# Mutating a nanobody against a bacterial DUF1232 protein

One glutamate, on a loop of the target, touched three residues of the starting nanobody at once. That target was a bacterial DUF1232 domain-containing protein, and the site combined acidic loops with partly hydrophobic helices.

Target sequence: MFMIFGFKRRKHPLPKFPPAIAPMFRQLCEALPEENIDEYKKEVEAALAAVREEAANNDRINLPLAEKLAERCMHLLSIYPELSEDKRALAIGAIRYFVVEEDPMSESKFAAGFDDDVKVMNHVLEELGLEDQYIELY

Starting nanobody: EVQLVESGGGLVQPGGSLRLSCTASGMSSNYYIMGWYRQAPGNQRELAATITSGGKTNYADSVKGRFTISRDKNTVYLQMNSLKPEDTAVYYCHLSQMYKGGKIRNYWGQGTQVTVSS

The two are predicted to dock like this:
């Protein structure tokens, strides 16, 4: 019996939600009407397209991680009609954080990478009970 | 650079109406909050009304039912009905833009005087 003679590998606890982002994230969490779903899909696609364009000229861009984030955004949008109002707000918060623009005073696009986006997304996935969809950072 | 251009203030009798407008230029984020704060002499600046880029509104209790905030592109309007002497203040347009990394940048208009007096 595997439970008697072996140990299940357990995932580590999620990294902490980034404290510097939390105030903005709370403002991004806005439960919006279902009729806006197509607009959000276009914004996610546009954000991913911008990452792809930059990655063509910058090998430090983690494009595979951005692609995983975009896929999770699309998944959240696909289940959006089934979510309660508070969970809709969280889903929108994670999506908006993925697509939000860089500070114009930043010297390079995507310089911060996507680690914070993953932390935000994974915490939203946890709140929604979607632990099997976490994005692995490693 | 961000610029906020306000208009619409003035003198009005109690019970009257005014409409303020504020146009933002130079915005660099699609995720923002615009609105109006007001400051009467001797008081702290207080929220009157805000609207998010997604269309959600927020009002101070003192103006609910009398003030309506709306947005058309980069212009925000504050329709002020049933004005009272207590509404006398300088009204400031405010923009809060949100950016990657948790950065929030705030911008203020120069203010427009609203005076409600007999």
């Amino acid at each position: 019996m595997f439970m008697i003679f072996g140990f299940k590998r357990r995932k580590h606890p999620l990294p902490k939600f980034p404290p510097a982002i939390a105030p903005m994230f709370r403002q991004l969490c806005e439960a919006l009407p279902e009729e806006n779903i197509d607009e959000y899909k276009k914004e996610v696609e546009a954000a991913l397209a911008a990452v792809r364009e930059e990655a063509a000229n910058n090998d430090r861009i983690n494009l595979p991680l951005a692609e995983k984030l975009a896929e999770r955004c699309m998944h959240l949008l696909s289940i959006y009609p089934e979510l309660s109002e508070d969970k809709r707000a969280l889903a929108i918060g994670a999506i908006r954080y993925f697509v939000v623009e860089e500070d114009p005073m930043s010297e390079s696009k995507f310089a911060a990478g996507f680690d914070d986006d993953v932390k935000v997304m994974n915490h939203v996935l946890e709140e929604l009970g979607l632990e099997d969809q976490y994005i692995e950072l490693y | 650079e961000v610029q906020l251009v306000e208009s619409g203030g003035g003198l009005v009798q109690p019970g009257g109406s005014l409409r303020l407008s504020c146009t933002a230029s130079g915005m660099s984020s699609n995720y923002y909050i615009m609105g109006w704060y007001r400051q009467a002499p001797g008081n702290q600046r207080e929220l009157a009304a805000t609207i998010t880029s997604g269309g959600k509104t927020n009002y101070a209790d003192s103006v609910k039912g009398r003030f309506t905030i709306s947005r058309d592109k980069n212009t925000v309007y504050l329709q002020m009905n049933s004005l009272k002497p207590e509404d006398t203040a300088v009204y400031y347009c405010h923009l809060s833009q949100m950016y990657k990394g948790g950065k929030i940048r705030n911008y203020w208009g120069q203010g427009t005087q609203v005076t409600v007096s007999s």

All structures and binding outcomes here were computed by a model, and none was measured. Numbering is sequential along each chain, not an antibody scheme. Mutations were made in the binder's three recognition loops, CDR1 to CDR3, and each candidate was compared with the parent, the best design up to that point.

## Candidate 1

Serine 29 to lysine and isoleucine 33 to histidine, both in CDR1, were favored by the calculation. Ser29 had hydrogen-bonded to target Glu101, whereas Lys29 packed against it, bringing positive charge near an acidic loop. His33, like the isoleucine, only grazed target Gln27.

Elsewhere, binder Asn30 lost its bonds to target Glu101, while binder Ser53 and Gly54 gained hydrogen bonds to target Arg96 and Glu30, respectively. The benefit may have come partly from this resettling. Both mutations were carried forward.

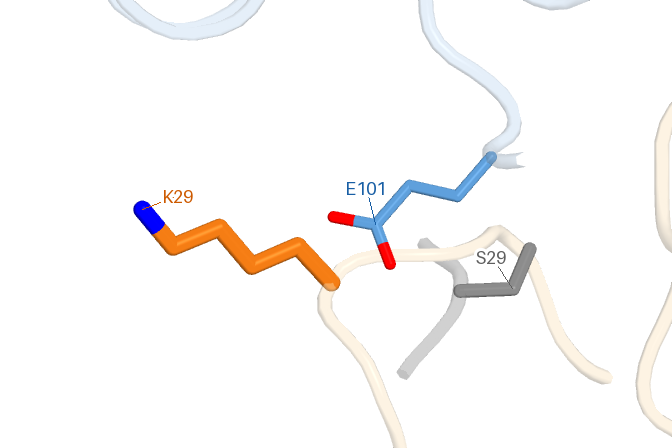
Serine 29 to lysine near target Glu101, with the old binder laid onto the new pose; old side chains are gray, new ones orange and target residues blue. Here and below, any dashes link polar atoms that lie close in one sampled model; the description keeps to bonds found in a majority of the models.

## Candidate 2

Tyrosine 31 to leucine in CDR1 came with methionine 98 to phenylalanine in CDR3, and the calculation favored the pair. Leu31 kept the tyrosine's packing on target Arg96 but gave up Val100. Phe98 covered the same target residues as the methionine: Met24, Gln27 and Leu28. A rigid aromatic ring may have fitted this largely nonpolar patch better, though neither mutation was tested alone. This became the parent.

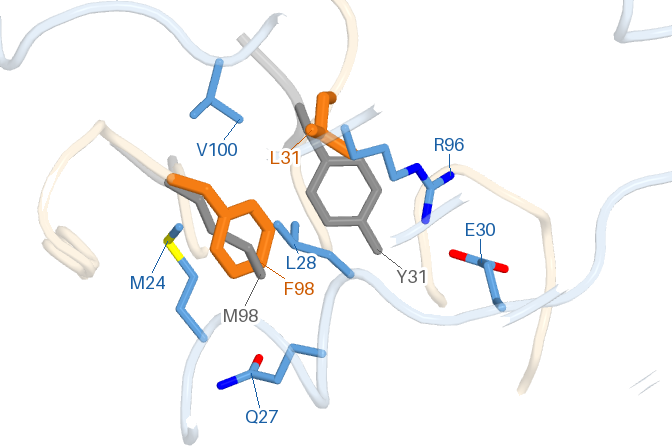
Tyrosine 31 to leucine and methionine 98 to phenylalanine, with target Met24, Gln27, Leu28, Arg96 and Val100.

## Candidate 3

Leucine 31 to methionine, with arginine 105 to serine in CDR3, left the calculation essentially indifferent. The longer Met31 reached target Leu28 and Val100 as well as Arg96. Ser105 lost the arginine's salt bridge to target Asp103 and its packing on Met105. Gain and loss may have canceled, or both may have mattered little. The parent stayed.

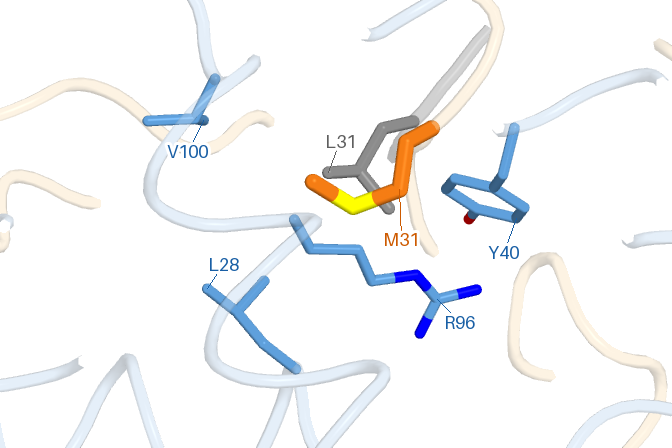
Leucine 31 to methionine among target Leu28, Tyr40, Arg96 and Val100.

## Candidate 4

Asparagine 30 to lysine, tyrosine 99 to arginine and lysine 100 to arginine were together favored by the calculation. In CDR1, Lys30 formed a salt bridge with target Glu39, where the asparagine had held no steady contact. In CDR3, Arg99 kept most of the tyrosine's packing along the acidic loop and added a salt bridge to target Glu101.

Arg100 preserved the lysine's salt bridge to target Asp117 and its backbone pairing with Glu101. It traded target Tyr97 for packing on Phe110 and Phe114, and bonded to the backbone of Gly113 as well as Phe98. Arginine's flat, many-donor head suits such a mixture of carbonyls and rings. The backbone bond to target Tyr97 moved from binder Gly101 to Gly102. All three mutations were kept and shared the credit.

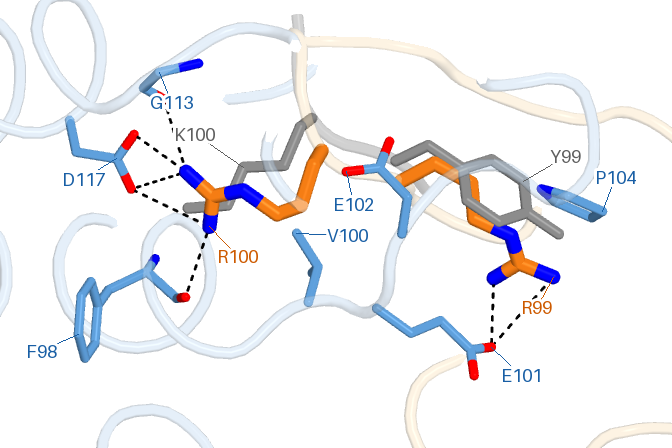
Tyrosine 99 to arginine and lysine 100 to arginine, with target Phe98, Glu101, Pro104, Gly113 and Asp117.

## Candidate 5

Glycine 54 to proline and glycine 55 to threonine, in CDR2, were strongly disfavored. Gly54 had bonded through its backbone to target Glu30, and Gly55 had brushed it; neither replacement held a contact. Binder Thr52 also lost Glu30, although Ser53 picked it up, and binder His33 lost a bond to the backbone of target Gln27. Proline lacks a backbone NH, and both replacements restrict the backbone, so the turn probably changed shape.

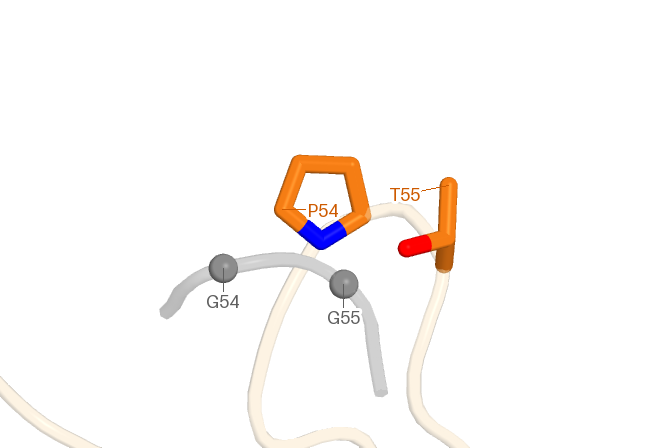
Glycine 54 to proline and glycine 55 to threonine, with the old binder laid onto the new pose and no target residue close enough to draw.

## Candidate 6

Leucine 31 to isoleucine, phenylalanine 98 to lysine and arginine 105 to phenylalanine were heavily disfavored by the calculation. No reliable pose emerged, so new contacts could not be read. Placing a charge against target Met24 and Leu28 was a plausible cause, as was removing the salt-bridge partner of target Asp103.

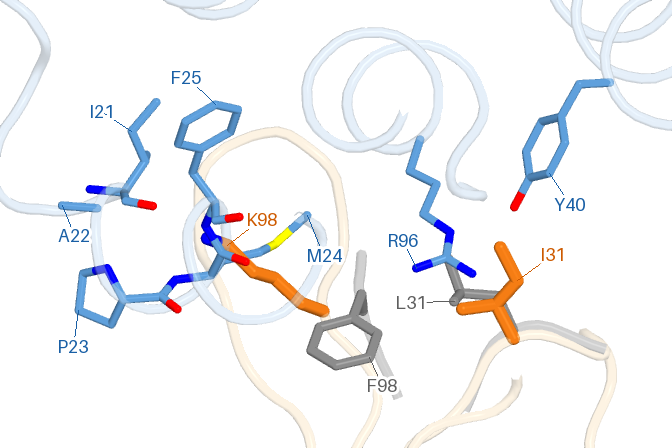
Phenylalanine 98 to lysine and leucine 31 to isoleucine, laid onto the parent's pose near target Met24, Phe25, Tyr40 and Arg96.

## Candidate 7

Glycine 54 to alanine, glycine 102 to leucine and arginine 105 to serine were also disfavored by a wide margin. The model could not place this binder with confidence. Both glycines had made backbone hydrogen bonds, to target Glu30 and Tyr97 respectively, and side chains may have obstructed those close approaches. Ser105 seemed a weaker suspect, having appeared in the neutral candidate 3.

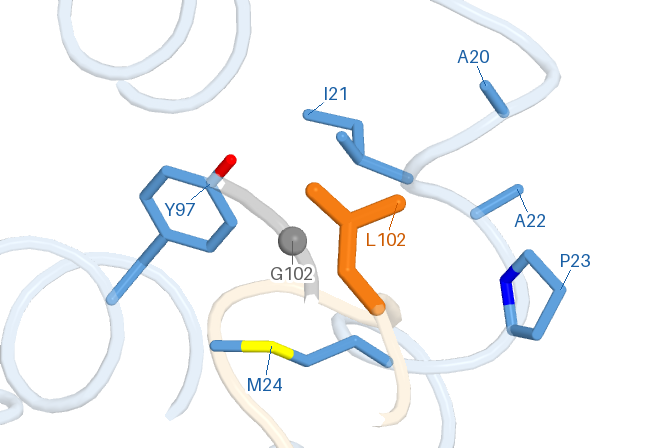
Glycine 102 to leucine, laid onto the parent's pose near target Ala20, Ile21, Met24 and Tyr97.

## Candidate 8

With lysine 29 to asparagine and arginine 100 to tyrosine, the design was sharply disfavored. Asn29 barely reached target Glu101. Tyr100 packed on target Val100, Ser108 and Lys109, but had only a hydrogen bond in place of the salt bridge to Asp117, and it lost the arginine's bonds to the target backbone. Binder Ser28 and Arg99 also released target Glu101, with Arg99 turning to Glu102. Removing two positive charges probably suited this acidic surface poorly.

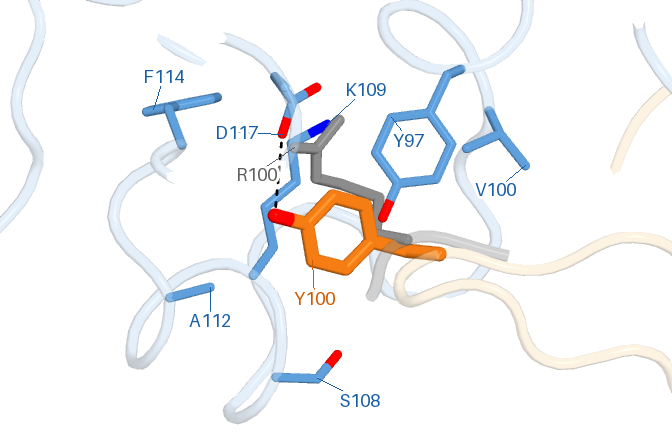
Arginine 100 to tyrosine among target Val100, Ser108, Lys109, Phe114 and Asp117.

## Candidate 9

Lysine 29 to histidine and glycine 102 to asparagine were disfavored by the calculation. His29 still packed on target Glu101, though histidine is usually uncharged. Asn102 bonded to the backbone of target Ala20 and packed on Ile21, but the glycine's bond to target Tyr97 disappeared. The new contacts apparently did not repay the losses.

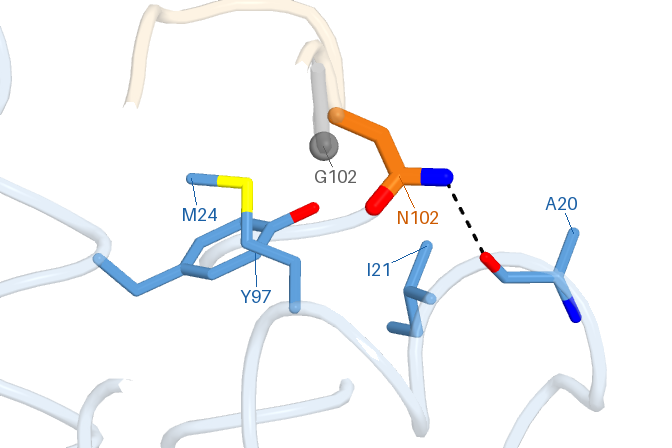
Glycine 102 to asparagine beside target Ala20, Ile21, Met24 and Tyr97.

## Candidate 10

Serine 96 to tryptophan, phenylalanine 98 to methionine and isoleucine 104 to valine, all in CDR3, were strongly disfavored. Despite its bulk, Trp96 only skimmed target Gln27, as the serine had. Met98 kept target Met24 and Leu28 but lost Gln27, and the shorter Val104 no longer reached target Pro23 and Met24. Binder His33 and Gly102 lost their hydrogen bonds too, suggesting a general loosening against the helices.

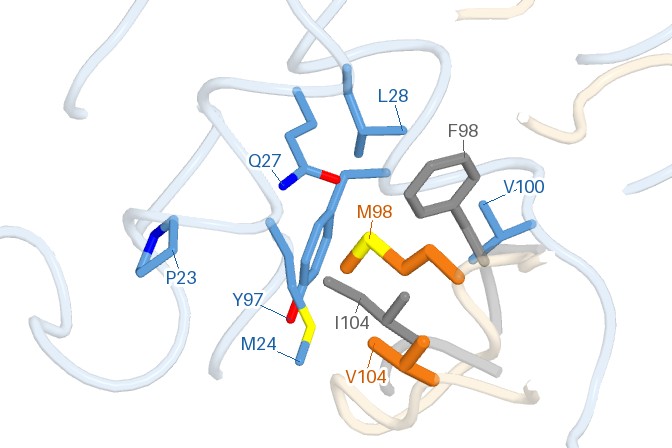
Phenylalanine 98 to methionine and isoleucine 104 to valine, with target Pro23, Met24, Gln27 and Leu28.

## Candidate 11

Serine 28 to threonine in CDR1 and phenylalanine 98 to leucine were heavily disfavored, and no dependable pose was found. Ser28 had hydrogen-bonded to target Glu101, and Phe98 had covered the patch around target Met24. Both substitutions were chemically mild, and the contacts did not explain so large a drop.

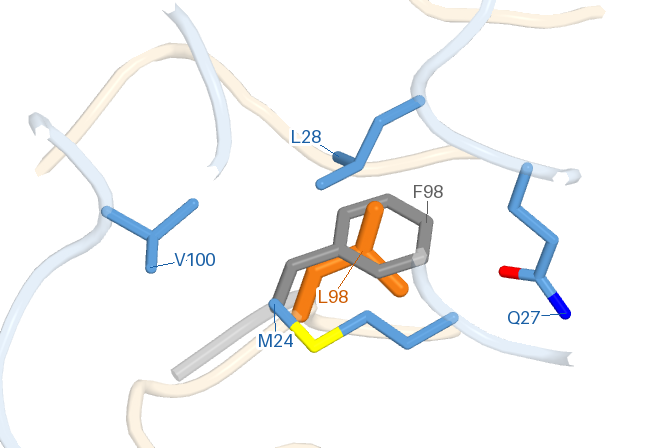
Phenylalanine 98 to leucine near target Met24, Gln27, Leu28 and Val100.

## Candidate 12

Glycine 102 to lysine and isoleucine 104 to proline were disfavored by a large margin. Lys102 merely brushed target Met24, without the glycine's bond to target Tyr97, and Pro104 lost the packing on target Pro23 and Met24. Binder Arg99 shifted its salt bridge from target Glu101 to Asp103. CDR3 had probably been distorted, and the extra positive charge did not rescue it.

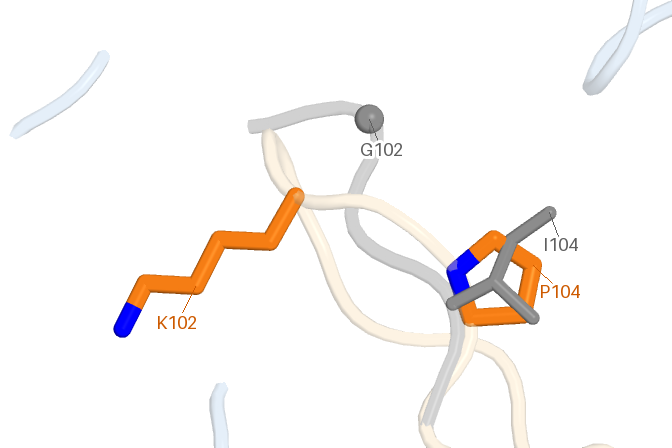
Glycine 102 to lysine and isoleucine 104 to proline, with the old binder laid onto the new pose and no target residue within drawing range.

## Candidate 13

Arginine 100 to lysine, combined with arginine 105 to serine, was disfavored. Lys100 retained the salt bridge to target Asp117 and regained Tyr97, but lost Phe110, Gly113 and Phe114. Ser105 gave up the salt bridge to target Asp103. Because that mutation had been tolerated in candidate 3, position 100 seemed the likelier cause.

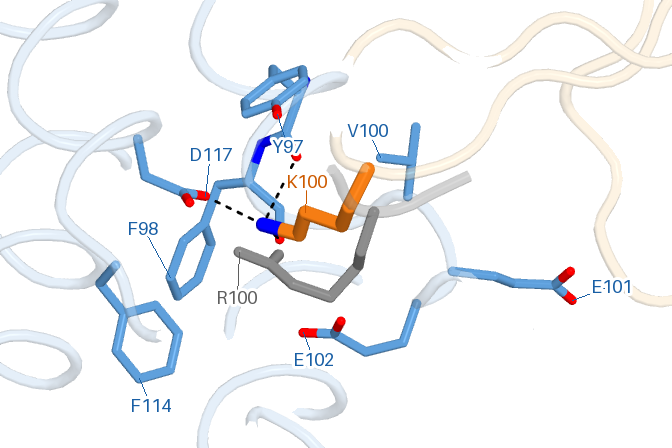
Arginine 100 to lysine among target Tyr97, Phe98, Phe114 and Asp117.

## Candidate 14

Arginine 99 to tyrosine and arginine 100 to lysine restored two starting residues, and the calculation disfavored them. Tyr99 packed along the acidic loop but could not form a salt bridge with target Glu101. Lys100 again missed target Phe110, Gly113 and Phe114, and binder Lys103 lost its hold on target Asp103. The two arginines therefore mattered, at least as a pair.

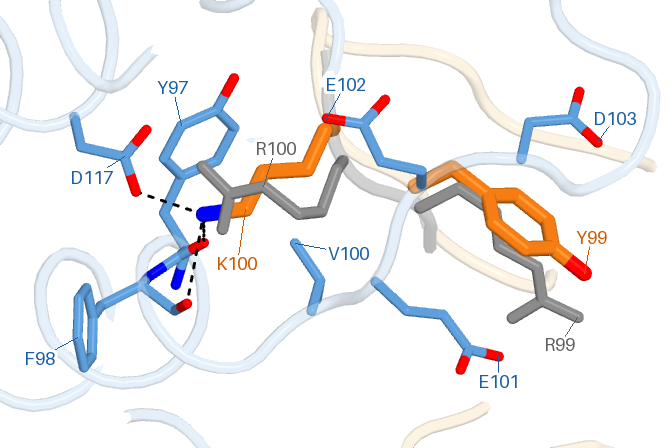
Arginine 100 to lysine and arginine 99 to tyrosine, with target Tyr97, Glu101, Asp103 and Asp117.

## Candidate 15

Leucine 31 to alanine and threonine 52 to proline, the latter in CDR2, were strongly disfavored by the calculation. The small Ala31 scarcely reached target Arg96, on which the leucine had packed. Pro52 still lay against target Glu30 but, lacking a hydroxyl, lost the threonine's hydrogen bond. Either loss could have contributed.

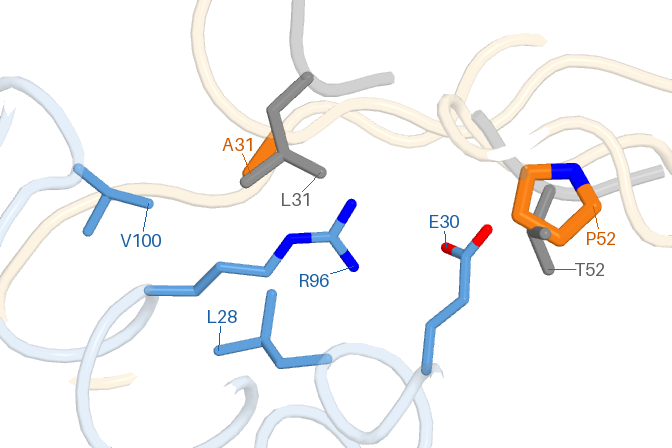
Leucine 31 to alanine and threonine 52 to proline, with target Leu28, Glu30, Arg96 and Val100.

## What this target wants from a binder

Candidate 4 was the best design overall, strongly favored over the start and with a confidently predicted interface. It carried the mutations of candidates 1, 2 and 4.

Final nanobody: EVQLVESGGGLVQPGGSLRLSCTASGMSKKLYHMGWYRQAPGNQRELAATITSGGKTNYADSVKGRFTISRDKNTVYLQMNSLKPEDTAVYYCHLSQFRRGGKIRNYWGQGTQVTVSS

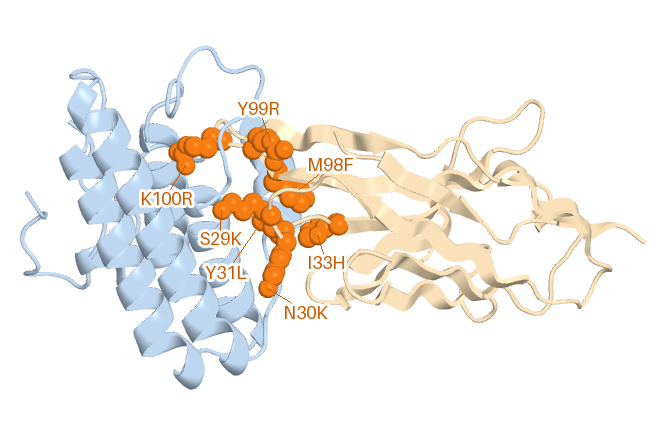
The final complex, with the target pale blue, the binder pale orange and side chains that differ from the start as orange spheres.

The predictions favored positive charge placed where it met an acidic partner: binder Lys30 at target Glu39, binder Lys29 and Arg99 at target Glu101, and binder Arg100 at target Asp117. At position 100, designs with arginine did better than those with lysine or tyrosine, perhaps because it combined charge, backbone bonding and aromatic packing. Binder Lys103 and Arg105 paired with target Asp103, although Arg105 looked less essential.

Against the helices, the predictions favored hydrophobic bulk: binder Phe98 and Ile104 around target Met24, and leucine or possibly methionine at binder position 31, beside target Arg96. Binder Ser28, His33, Thr52 and Ser53 supplied hydrogen bonds around these contacts.

The changes to avoid were replacing binder Gly54 or Gly102, introducing proline into the contact loops, shrinking the hydrophobic side chains and putting a charge at position 98. Every candidate that did so was predicted to bind worse, but each carried several mutations, so these lessons about single positions remain inferences.